Side-chain substitutions in a minibinder against a MarR family regulator

The target is a DNA-binding MarR family transcriptional regulator from Humitalea rosea.

Target sequence: MQAPTLSSADAPALSRLLLLVSLAAKPFARVHEHRWGISLPEWRVLLSVRDQPGISGSELAQELGLDKMAISRAVRVLERGGYLSRKTAPGDIRRQALRLTVQGEELCAAMSPHDRALDMHLLRDLAPSEAEQFMQMLDRLVAAARSQRGQRSPSEP

Starting binder sequence: SEEELKDFKEYLKMVQDLRKMLIRKEKEAKENGDSEGYRKELKDLRKMIEVVIKNTEEIIEEVENQ

A model of the two together, with the target as the first chain:
């Protein structure tokens, strides 16, 4: 008897998440790029700084699961655009605290209806209780992924 | 490009379907006697989607005129 055949479902959860992101992100990125010149990494950085004023670039890389060079490029673009400001953290000249400017807050407000529409579309076929359970499951999975990363040295990617 | 225009038109269709869904939910909430707060929330969401539709139509027009 042969060993069970490996199917396209060898990584079924990961495969589904990757497909969903691919299908959901394309029209979103084009609308934001065309209207505001904001790429997807820049959008993710902007919203994270809004939610966590004072976050550093190093903390953003950890929070978003992106490499430090991608974060650095996105921060530079947003800073040149007038959407972010930075201040050296007290007691650590190498730590730069990021905050939204007034223009950055206005940009987030302008994007918000499109962001909400994407989320409503993503969840449209779920009952409200199912959508809430889905979000809770995602939160648990993200927390678990961060715990594994946090068990490594802070100097590792 | 034709691929970009296709993507924007698909996005427009998506948000138009959301508008139809919200209009239906507003009707059902009124008929069911749901709370004023819930009905206002649905109306506010529909108004937000109307803005998204208008913005998307403007993008499509801009792309078509290139």
């Amino acid at each position: 008897m042969q060993a069970p055949t490996l199917s396209s479902a060898d990584a079924p959860a990961l495969s589904r998440l990757l497909l969903l992101v691919s299908l959901a992100a394309k029209p979103f990125a084009r609308v934001h790029e065309h209207r505001w010149g904001i790429s997807l990494p820049e959008w993710r950085v902007l919203l994270s700084v809004r939610d966590q004023p004072g976050i550093s670039g190093s903390e953003l890389a950890q929070e978003l699961g992106l490499d430090k060079m991608a974060i650095s490029r996105a921060v530079r673009v947003l800073e040149r655009g007038g959407y972010l400001s930075r201040k050296t953290a007290p007691g650590d000249i190498r730590r730069q605290a990021l905050r939204l400017t007034v223009q950055g807050e206005e940009l987030c407000a302008a994007m918000s209806p499109h962001d909400r529409a994407l989320d409503m579309h993503l969840l449209r076929d779920l009952a409200p209780s199912e959508a809430e359970q889905f979000m809770q499951m995602l939160d648990r999975l993200v927390a678990a992924a961060r715990s594994q990363r946090g068990q490594r040295s802070p100097s590792e990617p | 490009s034709e691929e970009e225009l296709k993507d924007f038109k698909e996005y427009l269709k998506m948000v138009q379907d959301l508008r139809k869904m919200l209009i239906r939910k507003e009707k059902e909430a009124k008929e069911n006697g749901d709370s004023e707060g819930y009905r206002k929330e649905l109306k506010d969401l529909r108004k937000m989607i109307e803005v998204v539709i208008k913005n998307t139509e403007e993008i499509i027009e801009e792309v078509e005129n290139q």

All structures and effects described here come from computational prediction rather than measurement, and real binding may differ.

The first mutant changes L to Y at position 22 of the binder, and predicted binding is unaffected. The tyrosine rests against target M120, as the leucine does. Binder L45, M48 and I49 also come to touch M120, while L18 loses target H121 and I49 loses target A117. The contacts seem to be redistributed without net gain, and the starting design remains the running best.

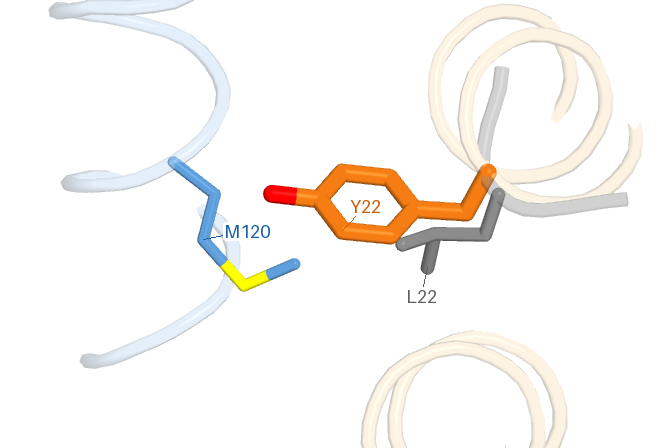
L to Y at position 22 beside target M120, with the old side chain in gray, the new one in orange and target residues in blue. Throughout, dashed lines are the polar contacts of just the one model drawn; the text goes by what most predictions agree on, which may be fewer bonds.

Applied to the running best, L to K at position 18 is predicted to disfavor binding strongly. The leucine, on the binder's first helix, lies against target A117, M120 and H121; with lysine, the binder cannot be placed reliably on the target. A largely nonpolar patch probably needs a nonpolar partner, and covering a charged group there would be costly. Leucine stays.

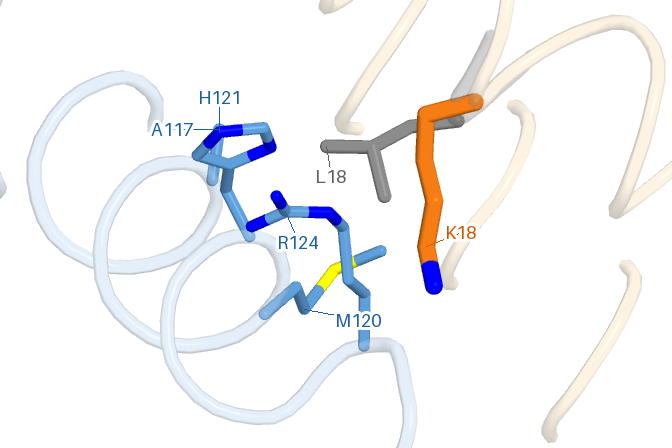
L to K at position 18, with target A117, M120, H121 and R124.

With M to F at position 48, the binder is expected to hold the target less avidly. The methionine, on the second helix, fits against target P113 and R116. The mutant's modelled position is too uncertain to read contacts from, but a rigid ring may be unable to follow a surface that a flexible chain can. The substitution is dropped.

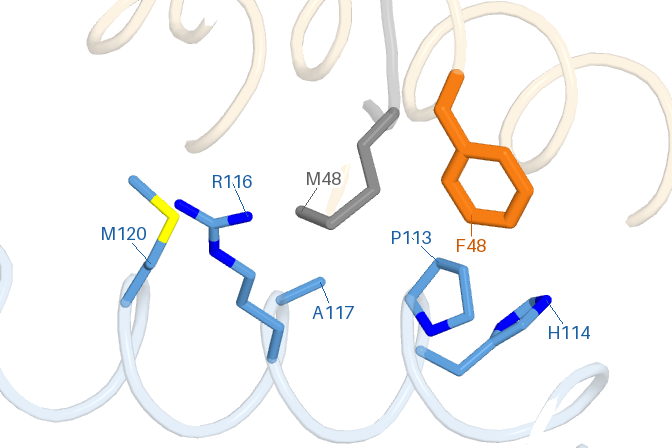
M to F at position 48, with target P113, H114, R116, A117 and M120.

The mutant with N to E at position 55 has increased predicted affinity. Both side chains hydrogen-bond to target H114, so the contacts alone do not explain the gain. A carboxylate may be a stronger acceptor than an amide, and its charge may suit the nearby target R35. This mutant becomes the running best.

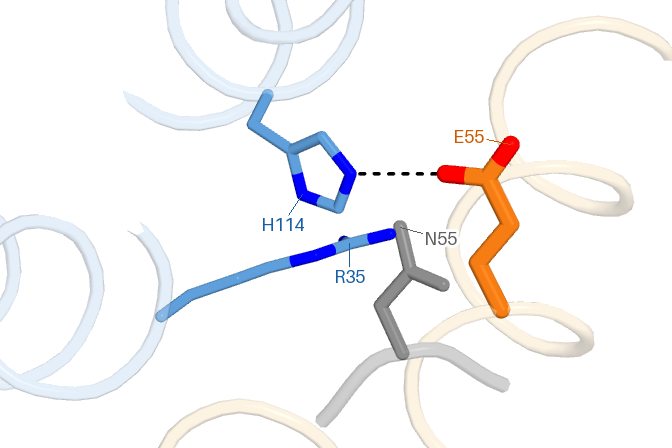
N to E at position 55, with target R35 and H114.

When Y changes to N at position 11, modelled binding is about the same. The tyrosine lies against target V31, H114 and L118 and hydrogen-bonds to H114, whereas asparagine bonds to the backbone of target P27. Elsewhere, binder E4 and E58 form salt bridges with target R30 and R35 respectively, and binder E55 meets R35. These additions may offset the loss of the ring. The running best keeps tyrosine.

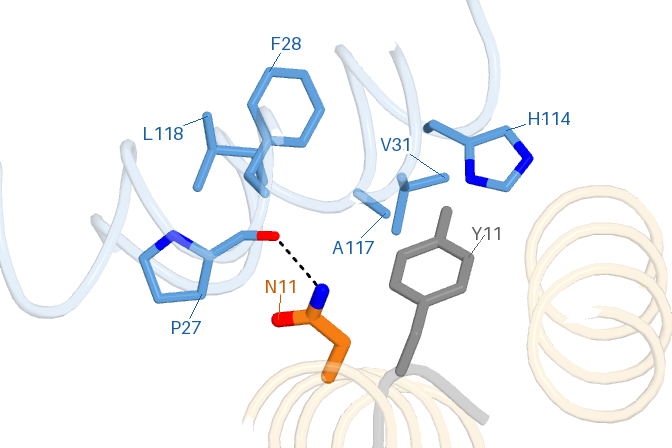
Y to N at position 11, with target P27, F28, V31, H114, A117 and L118.

Substituting L to A at position 22 is binding-neutral in the prediction. Alanine gives up the leucine's contact with target M120, which binder L45 picks up. Binder E55 and E58 also engage target R35, while I49 loses target A117. Since both a larger and a smaller side chain are tolerated, position 22 appears to contribute little. The running best is unchanged.

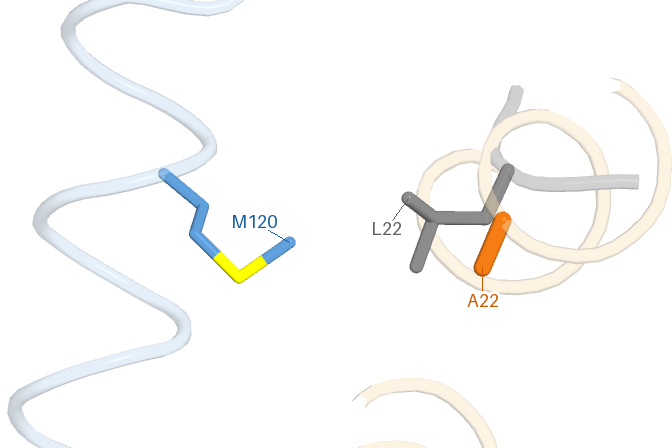
L to A at position 22, with target M120.

With I to V at position 49, the binder may well bind the target just as before, according to the model. Isoleucine reaches target A117 and M120, but valine, one carbon shorter, keeps no consistent contact. Binder L18 also loses target H121, while D7 gains a salt bridge to target K26 and Y11 meets target P27. The gains may balance the losses, and isoleucine is retained.

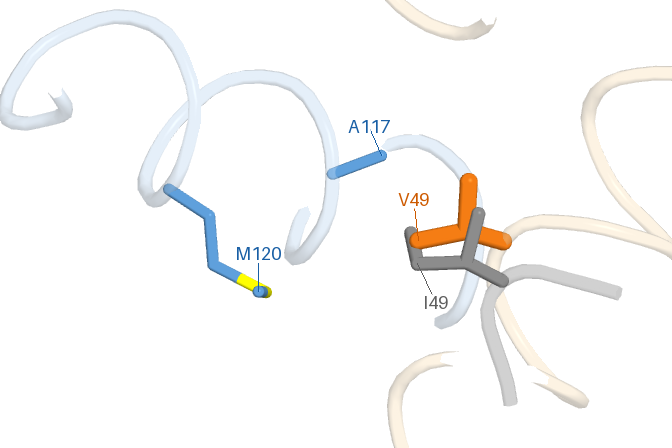
I to V at position 49, with target A117 and M120.

Computed affinity is maintained in the mutant with E to V at position 4. The glutamate leans on target H34, while valine only grazes that residue and target R30. This contact near the start of the first helix seems to be worth little, and the substitution is not kept.

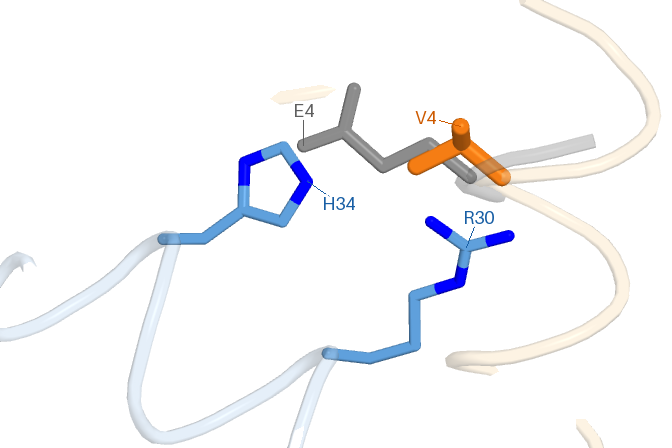
E to V at position 4, with the old binder laid onto the new pose and target R30 and H34 drawn.

On changing F to L at position 8, predicted binding is unaffected. The phenylalanine sits against target H34, and leucine finds no lasting partner. Nothing new appears in compensation, which suggests that the ring adds little in this design. Phenylalanine stays in the running best.

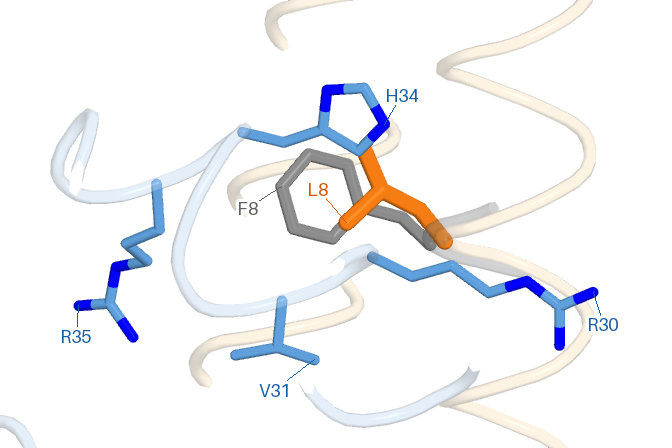
F to L at position 8, with target R30, V31, H34 and R35.

Applied to the running best, D to Q at position 7 is expected to be neutral for binding. Aspartate forms a salt bridge with target R30 and a hydrogen bond with target H34. Glutamine instead hydrogen-bonds to R30 and lies along it and target K26, while binder Y11 gains target P27 and binder E55 gains target R35. An uncharged polar group apparently serves about as well, and it is not adopted.

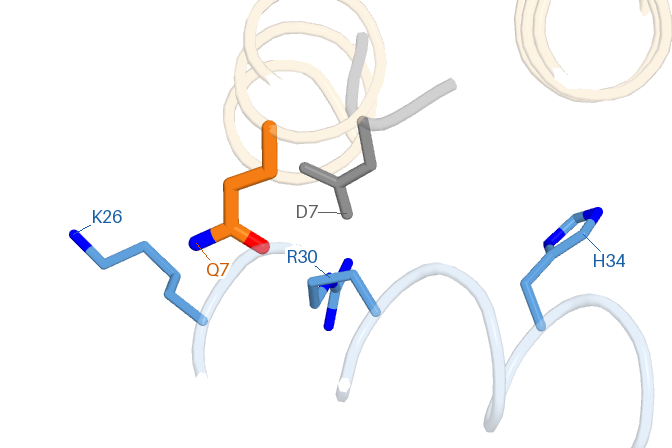
D to Q at position 7, with target K26, R30 and H34.

With Y to Q at position 11, the binder is predicted to bind about as avidly as before. Glutamine touches target P27 and V31 but lacks the tyrosine's contact with target L118 and its hydrogen bond to target H114. Binder E4, E55 and E58 gain the same arginine contacts as in the asparagine mutant, so similar compensation may be at work. Tyrosine again stays.

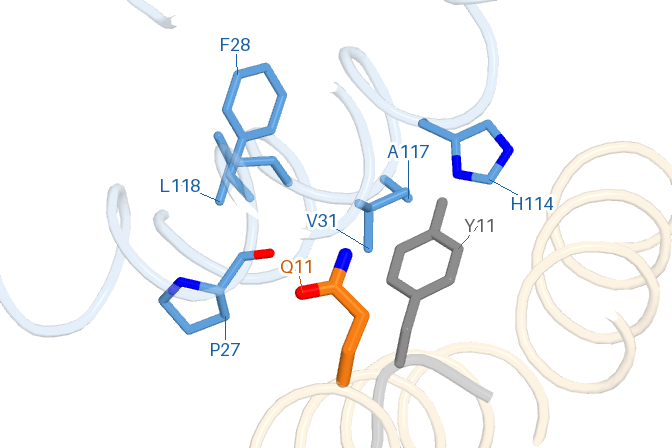
Y to Q at position 11, with target P27, F28, V31, H114, A117 and L118.

The mutant with E to W at position 3 maintains its modelled affinity. Glutamate only brushes target R30, and tryptophan settles against no part of the target. A large hydrophobic side chain presumably offers nothing without a surface to cover. The running best stands.

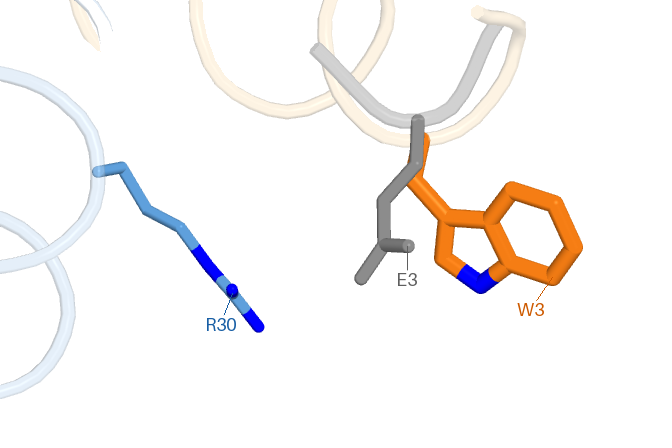
E to W at position 3, with target R30.

When L changes to D at position 45, predicted binding improves. The leucine, on the second helix, makes only glancing contact with target R116 and M120. Aspartate forms a salt bridge with R116 and rests against M120, although binder L22 loses its own contact with M120. The new charge pair is the likely source of the gain, and this mutant becomes the running best, carrying D45 and E55.

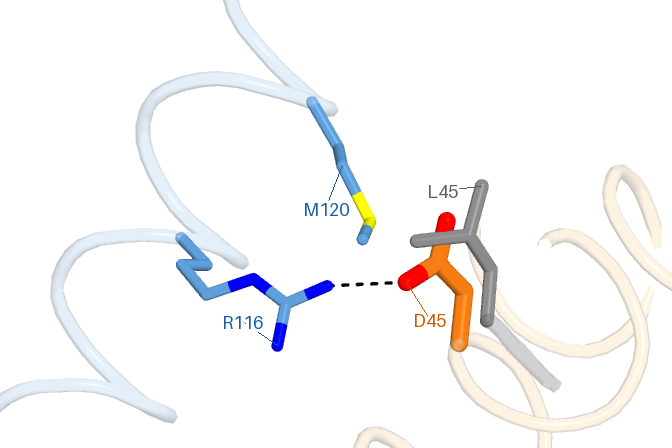
L to D at position 45, with target R116 and M120.

Applied to that design, L to S at position 18 disfavors binding in the model. Where leucine covers target A117, M120 and H121, serine merely skims A117 and H121. New contacts from binder L22, V52 and E55, to target M120, A117 and R35 respectively, do not make up the difference. Taken with the lysine mutant, this suggests that the site needs hydrophobic bulk, and leucine is kept.

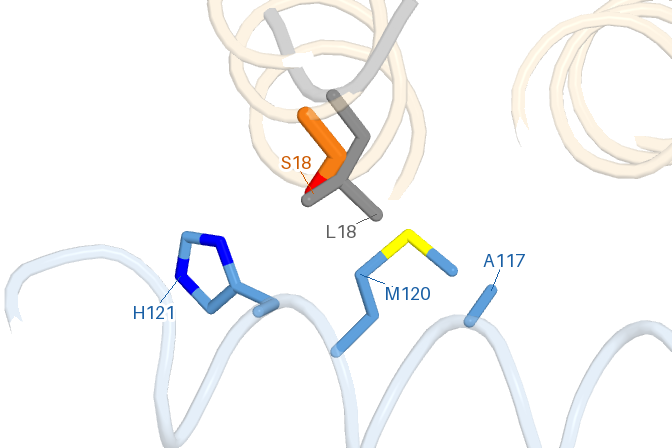
L to S at position 18, with target A117, M120 and H121.

With T to V at position 56, the binder is expected to bind the target more avidly. Both residues have only marginal contact with target H114, so the contacts offer no explanation. Valine has nearly the shape of threonine, with a methyl in place of the hydroxyl, and may sit better in the helix or among nonpolar neighbours. V56 joins D45 and E55 in the running best.

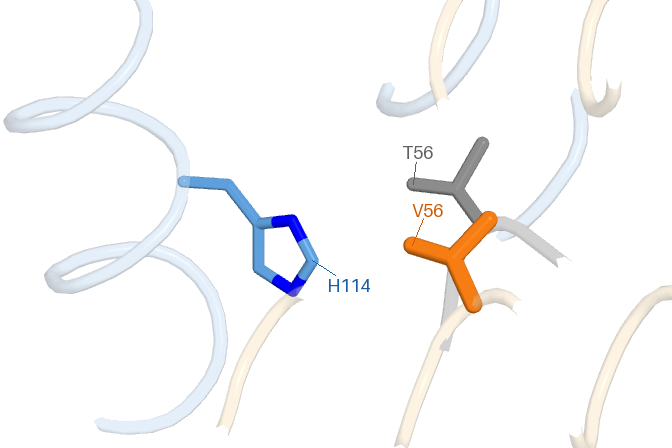
T to V at position 56, with target H114.

The mutant with F to L at position 8, now made on this running best, has decreased predicted affinity. Here the phenylalanine lies against both target V31 and H34, while leucine only grazes target R30, and binder M14 loses target P27. The same substitution is neutral before D45 and V56 are added, when the ring contacts H34 without V31. Its cost may therefore depend on how fully the ring is engaged. Phenylalanine is retained.

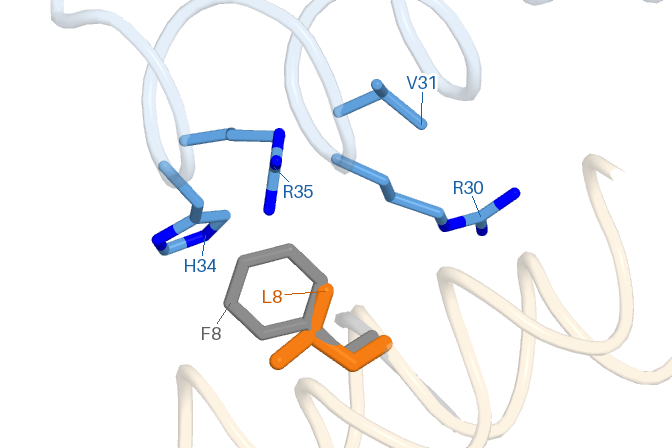
F to L at position 8, with target R30, V31, H34 and R35.

The best design overall carries L to D at position 45, N to E at position 55 and T to V at position 56. It is predicted to bind far better than the starting design, and its interface is modelled with confidence.

Final binder sequence: SEEELKDFKEYLKMVQDLRKMLIRKEKEAKENGDSEGYRKELKDDRKMIEVVIKEVEEIIEEVENQ

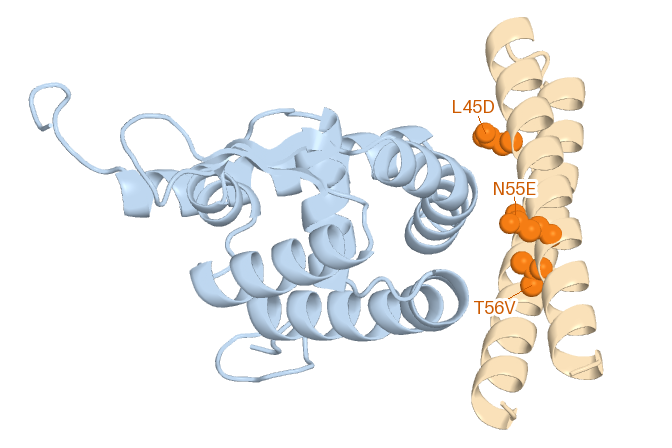
The whole final complex, with the target in pale blue, the binder in pale orange and the side chains that differ from the start as orange spheres.

For this target, the predictions favor nonpolar side chains over the helical stretch from P113 to H121. The clearest preferences are for leucine at binder position 18, against target A117, M120 and H121, and flexible methionine at position 48, against target P113, R116 and M120. Near target V31 and H34, phenylalanine at position 8 is preferred once the other gains are in place. Binder M14, V52 and I59 also lie in the interface, but their importance is untested.

Around these contacts, the predictions favor acidic side chains with specific partners: aspartate at binder position 45 for target R116, and glutamate at position 55 for target H114. Valine is favored over threonine at position 56, for reasons that remain uncertain. Binder positions 3, 4, 7, 11, 22 and 49 tolerate the substitutions tried without a predicted gain, though tolerance in one design may not carry over to another. The changes to avoid, by these predictions, are a charged or small polar residue at position 18, a bulky ring at position 48, and loss of the ring at position 8 in the final design.